# Substitutions in an antibody Fv against a Streptomyces carrier domain-containing protein

The target is a carrier domain-containing protein from Streptomyces.

Target sequence: MKVSTQDQVAEVWRELLELDAVAVDQDFFELGGHSMLAVQVLYRLTEVTGVELALEDFFELGTIEEVAAELDRQRADRPAAELVFEGEL

Starting Fv, numbered sequentially along each chain: VH: DVQLQESGPSLVKPSQTLSLTCSVTGDSVSSGIWSWIRKFPGNRLEYMGFVAFFDLTFYNPSLKSRISITRDTSKNQYYLDLNSVTTEDTATYYCANFGLEYWGQGTLVTVSA VL: DIVLTQSPATLSVTPGNSVSLSCRASQSVNNVLHWYQQKSHESPRLLIKYASTLESGIPSRFSGSGSGTDFTLSINSVETEDFGMYFCQQELLLPLTFGGGTKLEIK

Modelled complex:
């Protein structure tokens, strides 16, 4: 069973913010996020998705659903030889 | 215990590149987030930026076209390059971890003709 | 950038008296506000994290309070070793920013 990008991002949020459940449209910083956690989130998302989201873009997006949509968009635009695949396809 | 130490020139001429080294012991540069901060005459502190895992960087927008922060994990060091300096770049430069818990001793860099 | 405004700029105190130092943020930083001490010819020393959590090895006469935009560092019964500069610093957003500092000096 494949895990959606949104489900992957939500799991990273829950793990790093130490929350049981998160709304996919709630702002990272309203959930208790801050700069240190944002950098750690980017590290985890790169490991999980293989896509290196820019730090500046993360701060502008701010929610699970927006980040997941941007990760999907960037993954679709990249040549296959440049992708680092996780086991989720 | 994590220890950081700055090294590099104390005097740099205007228009040159200021280049500093931070040597880290007690932790691995490869797994952390490593910062540069400077303190101007008059006690104003400015966060300059960091380099992290996968060579992820952040640069203060006030410096973005002039600054580069890099690392060499085999030497356990990271570096500051600040291009096109002026006398307004005269400051004490510090390296520190991202949480700013561990600081180097600081190195005064004077930019003067 | 988030601007941190510290007041007063200079605070003269006789050892043994208590003081409070103010830090005001231009927008909410939640509780992600830290306090540093810097003595002459030394690097900054972290005193308090997250507005009120005292760092290990810091004397209990130091305490912090506040959230959102208004923060206070308090020193009960100032000792001679406490004189120097004090900075607040926010970690909510990048770039990290510092207040302009308060100089604590002997009266």
């Amino acid at each position: 069973m494949k895990v959606s990008t949104q489900d992957q991002v939500a799991e990273v949020w829950r793990e790093l913010l130490e929350l049981d459940a998160v709304a996919v449209d709630q702002d990272f910083f309203e959930l208790g996020g801050h700069s240190m956690l944002a950098v750690q989130v980017l590290y985890r998302l790169t490991e999980v998705t293989g896509v290196e989201l820019a730090l500046e873009d993360f701060f502008e997006l701010g929610t699970i659903e927006e980040v997941a949509a941007e990760l999907d968009r960037q993954r679709a635009d990249r040549p296959a030889a440049e992708l680092v695949f996780e086991g989720e396809l | 215990d994590v220890q950081l130490q700055e090294s590099g020139p104390s005097l740099v001429k205007p228009s040159q590149t200021l280049s500093l080294t931070c040597s880290v012991t007690g932790d691995s540069v490869s797994s952390g987030i490593w910062s540069w901060i400077r303190k101007f005459p008059g006690n104003r502190l400015e966060y300059m930026g960091f380099v992290a895992f996968f060579d992820l960087t952040f640069y203060n927008p006030s410096l973005k076209s002039r600054i580069s922060i890099t690392r060499d994990t085999s030497k356990n060091q990271y570096y500051l390059d600040l291009n096109s300096v002026t006398t307004e770049d005269t400051a004490t430069y510090y390296c520190a971890n991202f949480g700013l818990e561990y600081w180097g001793q600081g190195t005064l860099v004077t930019v003067s003709a | 950038d988030i601007v941190l405004t510290q007041s007063p700029a200079t605070l003269s105190v006789t050892p043994g008296n208590s003081v409070s130092l103010s830090c005001r943020a231009s927008q909410s930083v939640n509780n992600v506000l830290h306090w540093y001490q810097q003595k002459s010819h030394e690097s900054p020393r972290l005193l308090i994290k997250y507005a009120s959590t005292l760092e290990s090895g810091i004397p209990s006469r130091f305490s912090g309070s506040g959230s959102g935009t208004d923060f206070t560092l308090s020193i009960n019964s100032v000792e001679t070793e406490d004189f120097g500069m004090y900075f607040c610093q926010q970690e909510l957003l990048l770039p990290l920013t510092f207040g302009g500092g308060t100089k604590l000096e002997i009266k």

All structures and binding effects here are computed estimates that only experiments could confirm.

## 1. VL Val32→Gln + Glu91→Tyr + Leu94→Phe

This mutant is predicted to bind far worse than the starting Fv, which remains the parent. In the parent, VL Val32 rests against target His34, VL Glu91 hydrogen-bonds with target Ser35, and VL Leu94 fits against target Ser35, Leu55 and Phe59. The new aromatic rings may crowd this region, but the mutant cannot be placed reliably, so that is a guess.

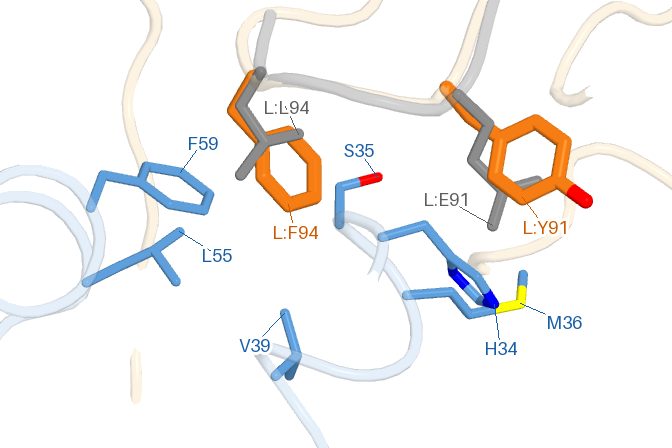
VL Leu94→Phe and Glu91→Tyr near target His34, Ser35 and Phe59, with old side chains gray, new ones orange and target residues blue. These views use one predicted model apiece and draw its polar contacts as dashes; the text counts only contacts that most of the models share.

## 2. VH Phe53→Gln + VL Val32→Asn + VL Leu92→Val

Predicted affinity is much lower, and the parent stays. VH Phe53 normally covers target Val39 and Tyr43, while VL Val32 and Leu92 flank target His34. Making two of these positions polar and shortening the third plausibly weakens both patches, though no trustworthy bound structure emerges to check this.

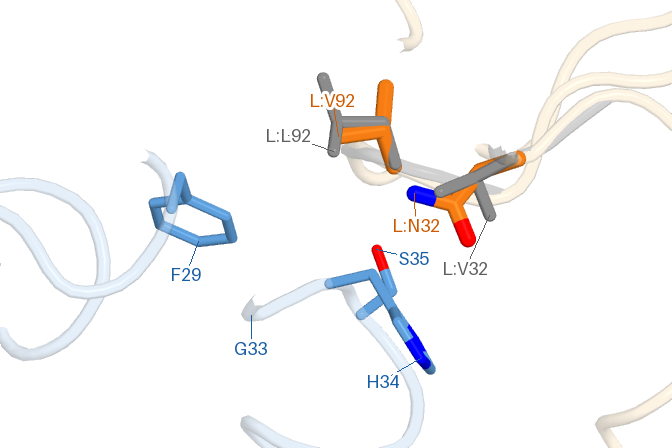
VL Leu92→Val and Val32→Asn, overlaid on the parent's pose, near target Phe29, His34 and Ser35.

## 3. VL Glu91→Met + Leu93→Lys

The modelled interaction gets weaker, so neither substitution is kept. VL Met91 preserves the backbone hydrogen bonding with target Ser35 and adds contact with target Met36. VL Leu93 touched target Phe29 and Phe59, whereas lysine reaches only Phe29. A charge beside these rings could be the cost, but the two effects cannot be separated.

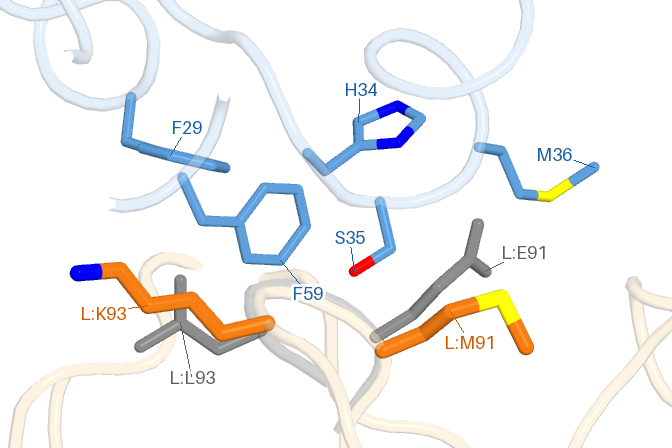
VL Glu91→Met and Leu93→Lys with target Phe29, Ser35, Met36 and Phe59.

## 4. VH Ser31→Val + Ile33→Pro + Phe98→Met

The predicted effect is positive, and this mutant becomes the parent. In CDR-H1, Val31 meets target Tyr43, where serine had no lasting contact, and Pro33 extends isoleucine's contact with target Val39 to Met36. In CDR-H3, Met98 lies against target Met36 and Gln40, where phenylalanine met Ser35 and Met36.

VH Phe50 and VL Leu96 also gain target Met36, and VH Phe53 gains target Leu42. Meanwhile, VH Phe54 leaves target Tyr43 and VL Leu93 leaves target Phe59. A closer nonpolar fit around the target's Met36 helix probably explains the gain, which belongs to the three substitutions as a group.

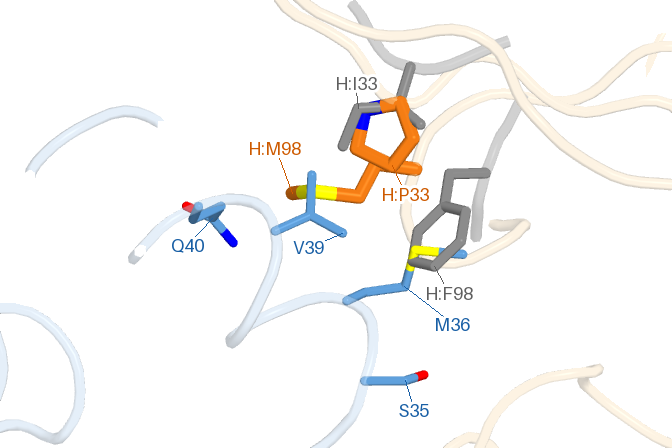
VH Phe98→Met and Ile33→Pro beside target Ser35, Met36, Val39 and Gln40.

## 5. VH Leu56→Ala + VL Tyr50→Gln + VL Leu96→Ile

Here the modelled interaction gets much weaker, and the parent is unchanged. VH Ala56 loses leucine's light contact with target Val39, Leu42 and Leu55. VL Gln50 only grazes target His34, to which tyrosine was hydrogen-bonded, although VL Glu91 gains a bond to that histidine. VL Ile96 still meets target Met36. Several modest losses of fit may be adding up.

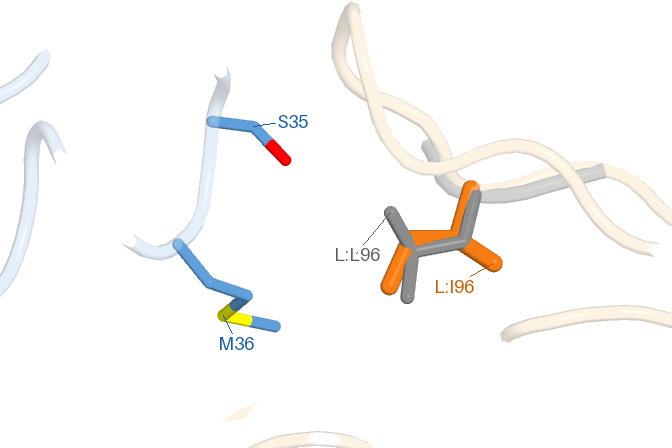
VL Leu96→Ile next to target Ser35 and Met36.

## 6. VH Phe54→Asn

Predicted affinity is higher, and VH Asn54 is carried forward. The phenylalanine in this CDR-H2 position leaned on target Thr46, while asparagine just brushes target Thr46 and Glu52. More contact is therefore not the explanation. A polar side chain may simply suit this spot beside an acidic loop residue better than a hydrophobic ring does.

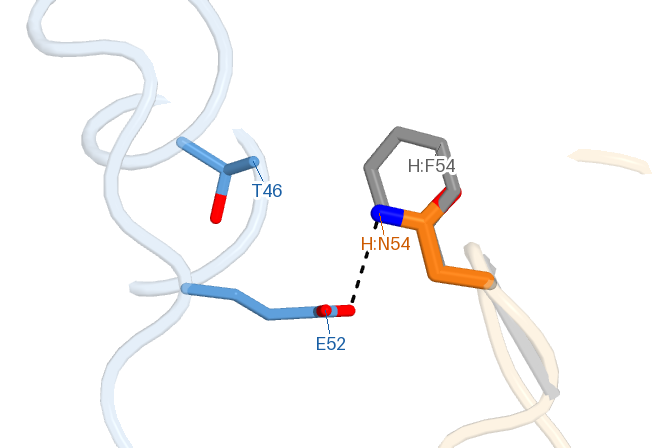
VH Phe54→Asn near target Thr46 and Glu52.

## 7. VH Phe53→Leu

The predicted effect is strongly negative, so phenylalanine stays. Its ring spans target Val39, Leu42 and Tyr43, but leucine holds only Tyr43. VH Val31 also loses target Tyr43, and a new contact between VL Leu92 and target Phe29 does not make up for it. Hydrophobicity alone seems insufficient here: the patch appears to need a broad, flat side chain.

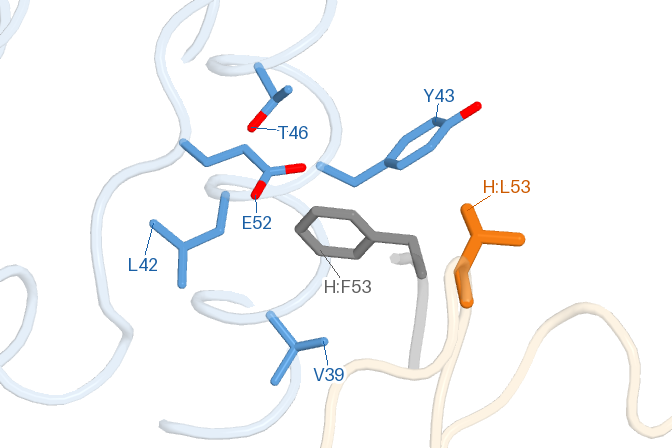
VH Phe53→Leu facing target Val39, Leu42 and Tyr43.

## 8. VH Met98→Tyr + VL Val32→Phe + VL Leu94→Arg

This combination is predicted to bind far worse and is dropped. In the parent, VH Met98 contacts target Met36 and Gln40, VL Val32 contacts target His34, and VL Leu94 contacts target Ser35 and Phe59. All three replacements are larger, and arginine brings charge to a hydrophobic contact. Crowding is plausible, but the mutant's position on the target is too uncertain to tell.

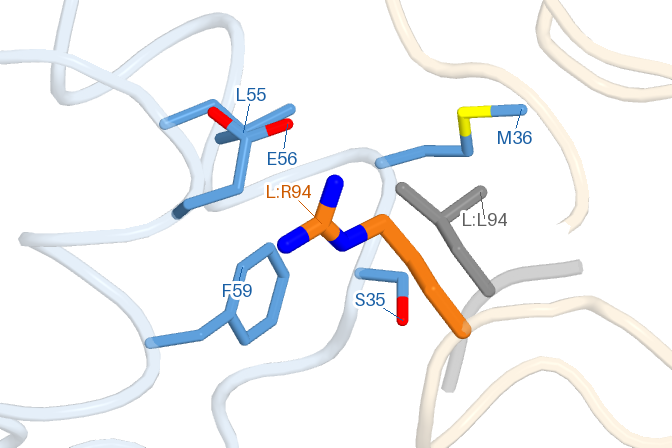
VL Leu94→Arg near target Ser35, Leu55, Glu56 and Phe59.

## 9. VH Gly99→Val

Predicted affinity drops, and the parent keeps glycine. This CDR-H3 residue lightly touches target Met36, and valine makes no persistent contact. So small a change explains little. Glycine may allow a loop shape that a branched side chain resists.

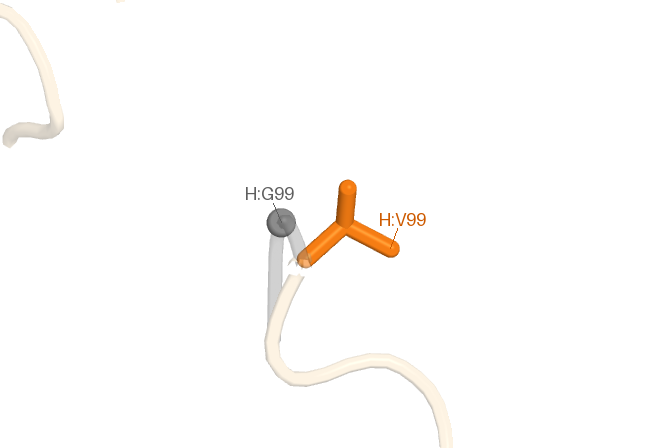
VH Gly99→Val, with no target residue close enough to be drawn.

## 10. VL Leu93→Gln

The predicted effect is about neutral, and the parent is retained. Leucine and glutamine both only skim target Ser35, while VL Glu91 picks up contact with target His34. VL Leu93 no longer lies against the target's phenylalanines as it did at the start, which probably explains why a polar replacement is tolerated.

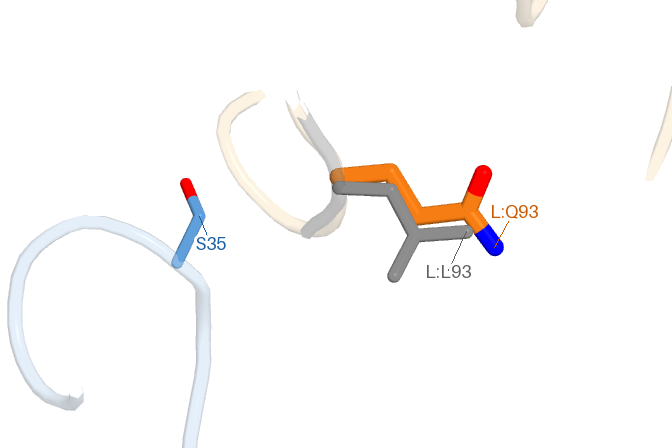
VL Leu93→Gln beside target Ser35.

## 11. VH Phe50→Tyr

The modelled interaction gets much weaker, so VH Phe50 remains. Both rings sit against target Met36 and Val39, and the contacts do not account for the drop. The only chemical difference is a hydroxyl, which may be cramped or buried without a hydrogen-bond partner.

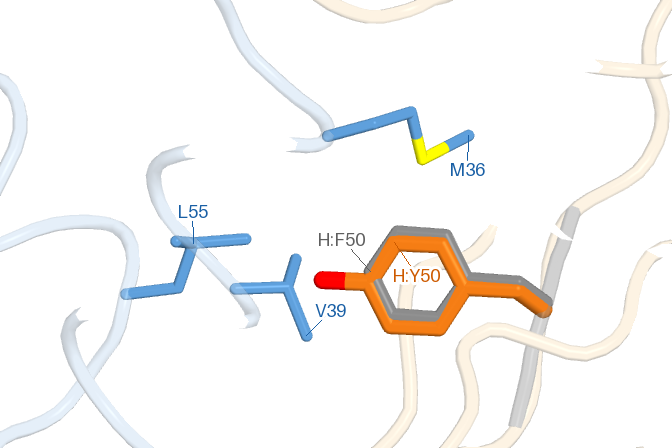
VH Phe50→Tyr with target Met36, Val39 and Leu55.

## 12. VH Phe53→Asn + VH Gly99→Gln + VL Tyr50→Thr

Predicted affinity falls steeply, and none of these is kept. VH Asn53 gives up target Val39 and Leu42, retaining only Tyr43, which VH Val31 loses. VH Gln99 no longer brushes target Met36. VL Thr50 loses tyrosine's hydrogen bond to target His34, though VL Glu91 forms one. The pattern at VH 53 repeats that of mutant 7, making it a likely contributor.

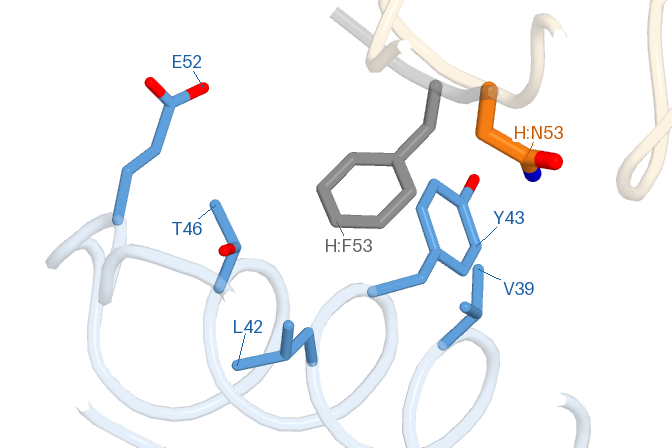
VH Phe53→Asn facing target Val39, Leu42 and Tyr43.

## 13. VH Asn54→Lys

The modelled interaction is essentially unchanged, so asparagine stays. Where it only grazed target Thr46 and Glu52, lysine lies along Glu52 and forms a salt bridge. VL Tyr50 and Glu91 also settle against target His34. Salt bridges often gain little once the cost of shedding water and ordering a long side chain is paid, and that may apply here.

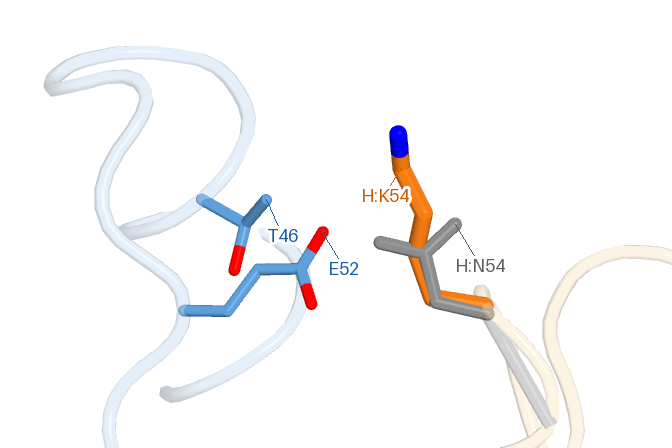
VH Asn54→Lys near target Thr46 and Glu52.

## 14. VH Val31→Ile + VL Leu94→His

The pair is predicted to bind much worse and is discarded. VH Ile31 keeps valine's contact with target Tyr43. VL His94 keeps leucine's contacts with target Ser35 and Phe59 and adds Met36, so lost contacts are not the explanation. A polar ring among hydrophobic neighbors is one possible cause, and the extra bulk of isoleucine is another.

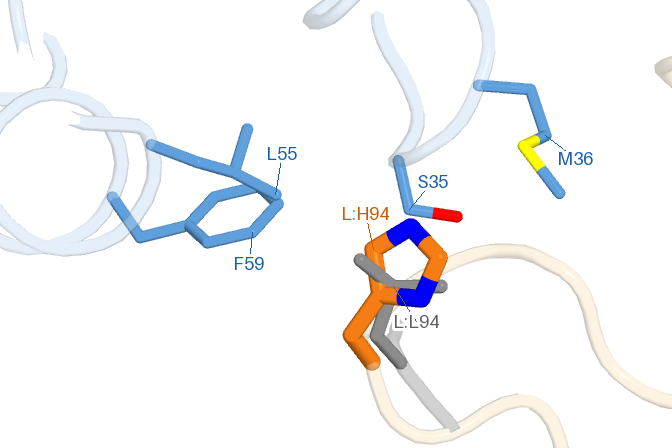
VL Leu94→His among target Ser35, Met36, Leu55 and Phe59.

## 15. VH Pro33→Ala + VL Glu91→Leu + VL Leu92→Asn

A large negative effect is predicted, leaving the parent in place. VH Ala33 loses proline's contact with target Met36 and only grazes Val39. VL Leu91 and Asn92 preserve the backbone hydrogen bonding with target Ser35, and Leu91 still meets Met36, but Asn92 loses leucine's contact with His34.

The changes spread: VH Val31 loses target Tyr43, VH Phe50 loses target Met36, and VH Met98 trades target Gln40 for Val39. Intact backbone bonds apparently cannot compensate for looser packing along the helix.

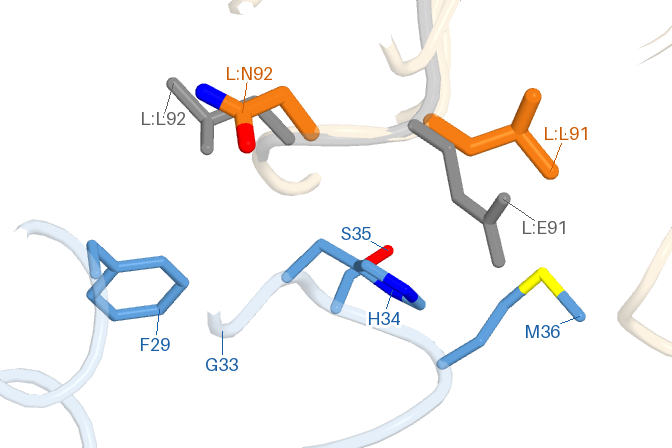
VL Glu91→Leu and Leu92→Asn near target His34, Ser35 and Met36.

## 16. VH Gly32→Asn + VL Tyr50→Phe

The modelled interaction gets stronger, and both substitutions are kept. VH Asn32 turns glycine's slight contact with target Gln40 into a hydrogen bond, a natural pairing for an amide. VL Phe50 rests against target His34 instead of hydrogen-bonding to it, and VL Glu91 now bonds to the histidine. That bond also appears in mutants 5 and 12, so it is not enough by itself. The retained ring, the new Gln40 bond or both may matter.

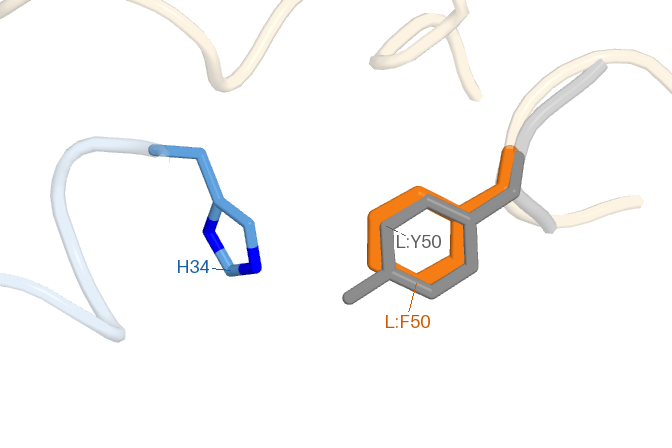
VL Tyr50→Phe beside target His34.

## The final design and what the target wants

Mutant 16 is the best design overall, with a confidently modelled interface and much higher predicted affinity than the start. It carries VH Ser31→Val + Gly32→Asn + Ile33→Pro + Phe54→Asn + Phe98→Met, along with VL Tyr50→Phe.

Final sequence: VH: DVQLQESGPSLVKPSQTLSLTCSVTGDSVSVNPWSWIRKFPGNRLEYMGFVAFNDLTFYNPSLKSRISITRDTSKNQYYLDLNSVTTEDTATYYCANMGLEYWGQGTLVTVSA VL: DIVLTQSPATLSVTPGNSVSLSCRASQSVNNVLHWYQQKSHESPRLLIKFASTLESGIPSRFSGSGSGTDFTLSINSVETEDFGMYFCQQELLLPLTFGGGTKLEIK

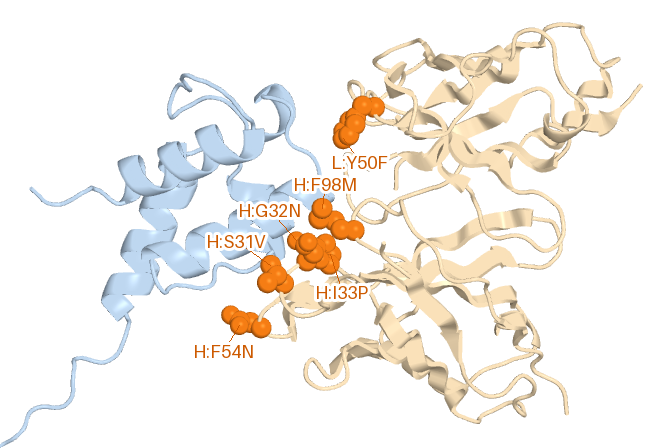
The final complex, with the target pale blue, the Fv pale orange and side chains that differ from the start as orange spheres.

The predictions favor close nonpolar packing along target Met36, Val39, Leu42 and Tyr43. The clearest preferences are phenylalanine at VH 50 and VH 53, where even tyrosine and leucine, respectively, are costly. VH Val31, Pro33 and Met98 are favored as a set, with VL Leu96 also against target Met36 and VH Phe58 against target Leu55. VH 99 is better left as glycine.

At target His34 and Ser35, the favored arrangement combines backbone hydrogen bonds from CDR-L3 with VL Val32, Phe50 and Glu91 around the histidine. VL Leu94 covers target Phe59. Every mutant altering VL 32, 91, 92 or 94 is predicted to bind worse, though none tests these positions alone.

Polar side chains suit VH 54, where asparagine or lysine faces target Glu52, and probably VH 32, opposite target Gln40. VL 93 tolerates glutamine. The predictions argue against shrinking the side chains that cover the helix, putting polar groups into the hydrophobic patches, or counting on an extra salt bridge to improve binding.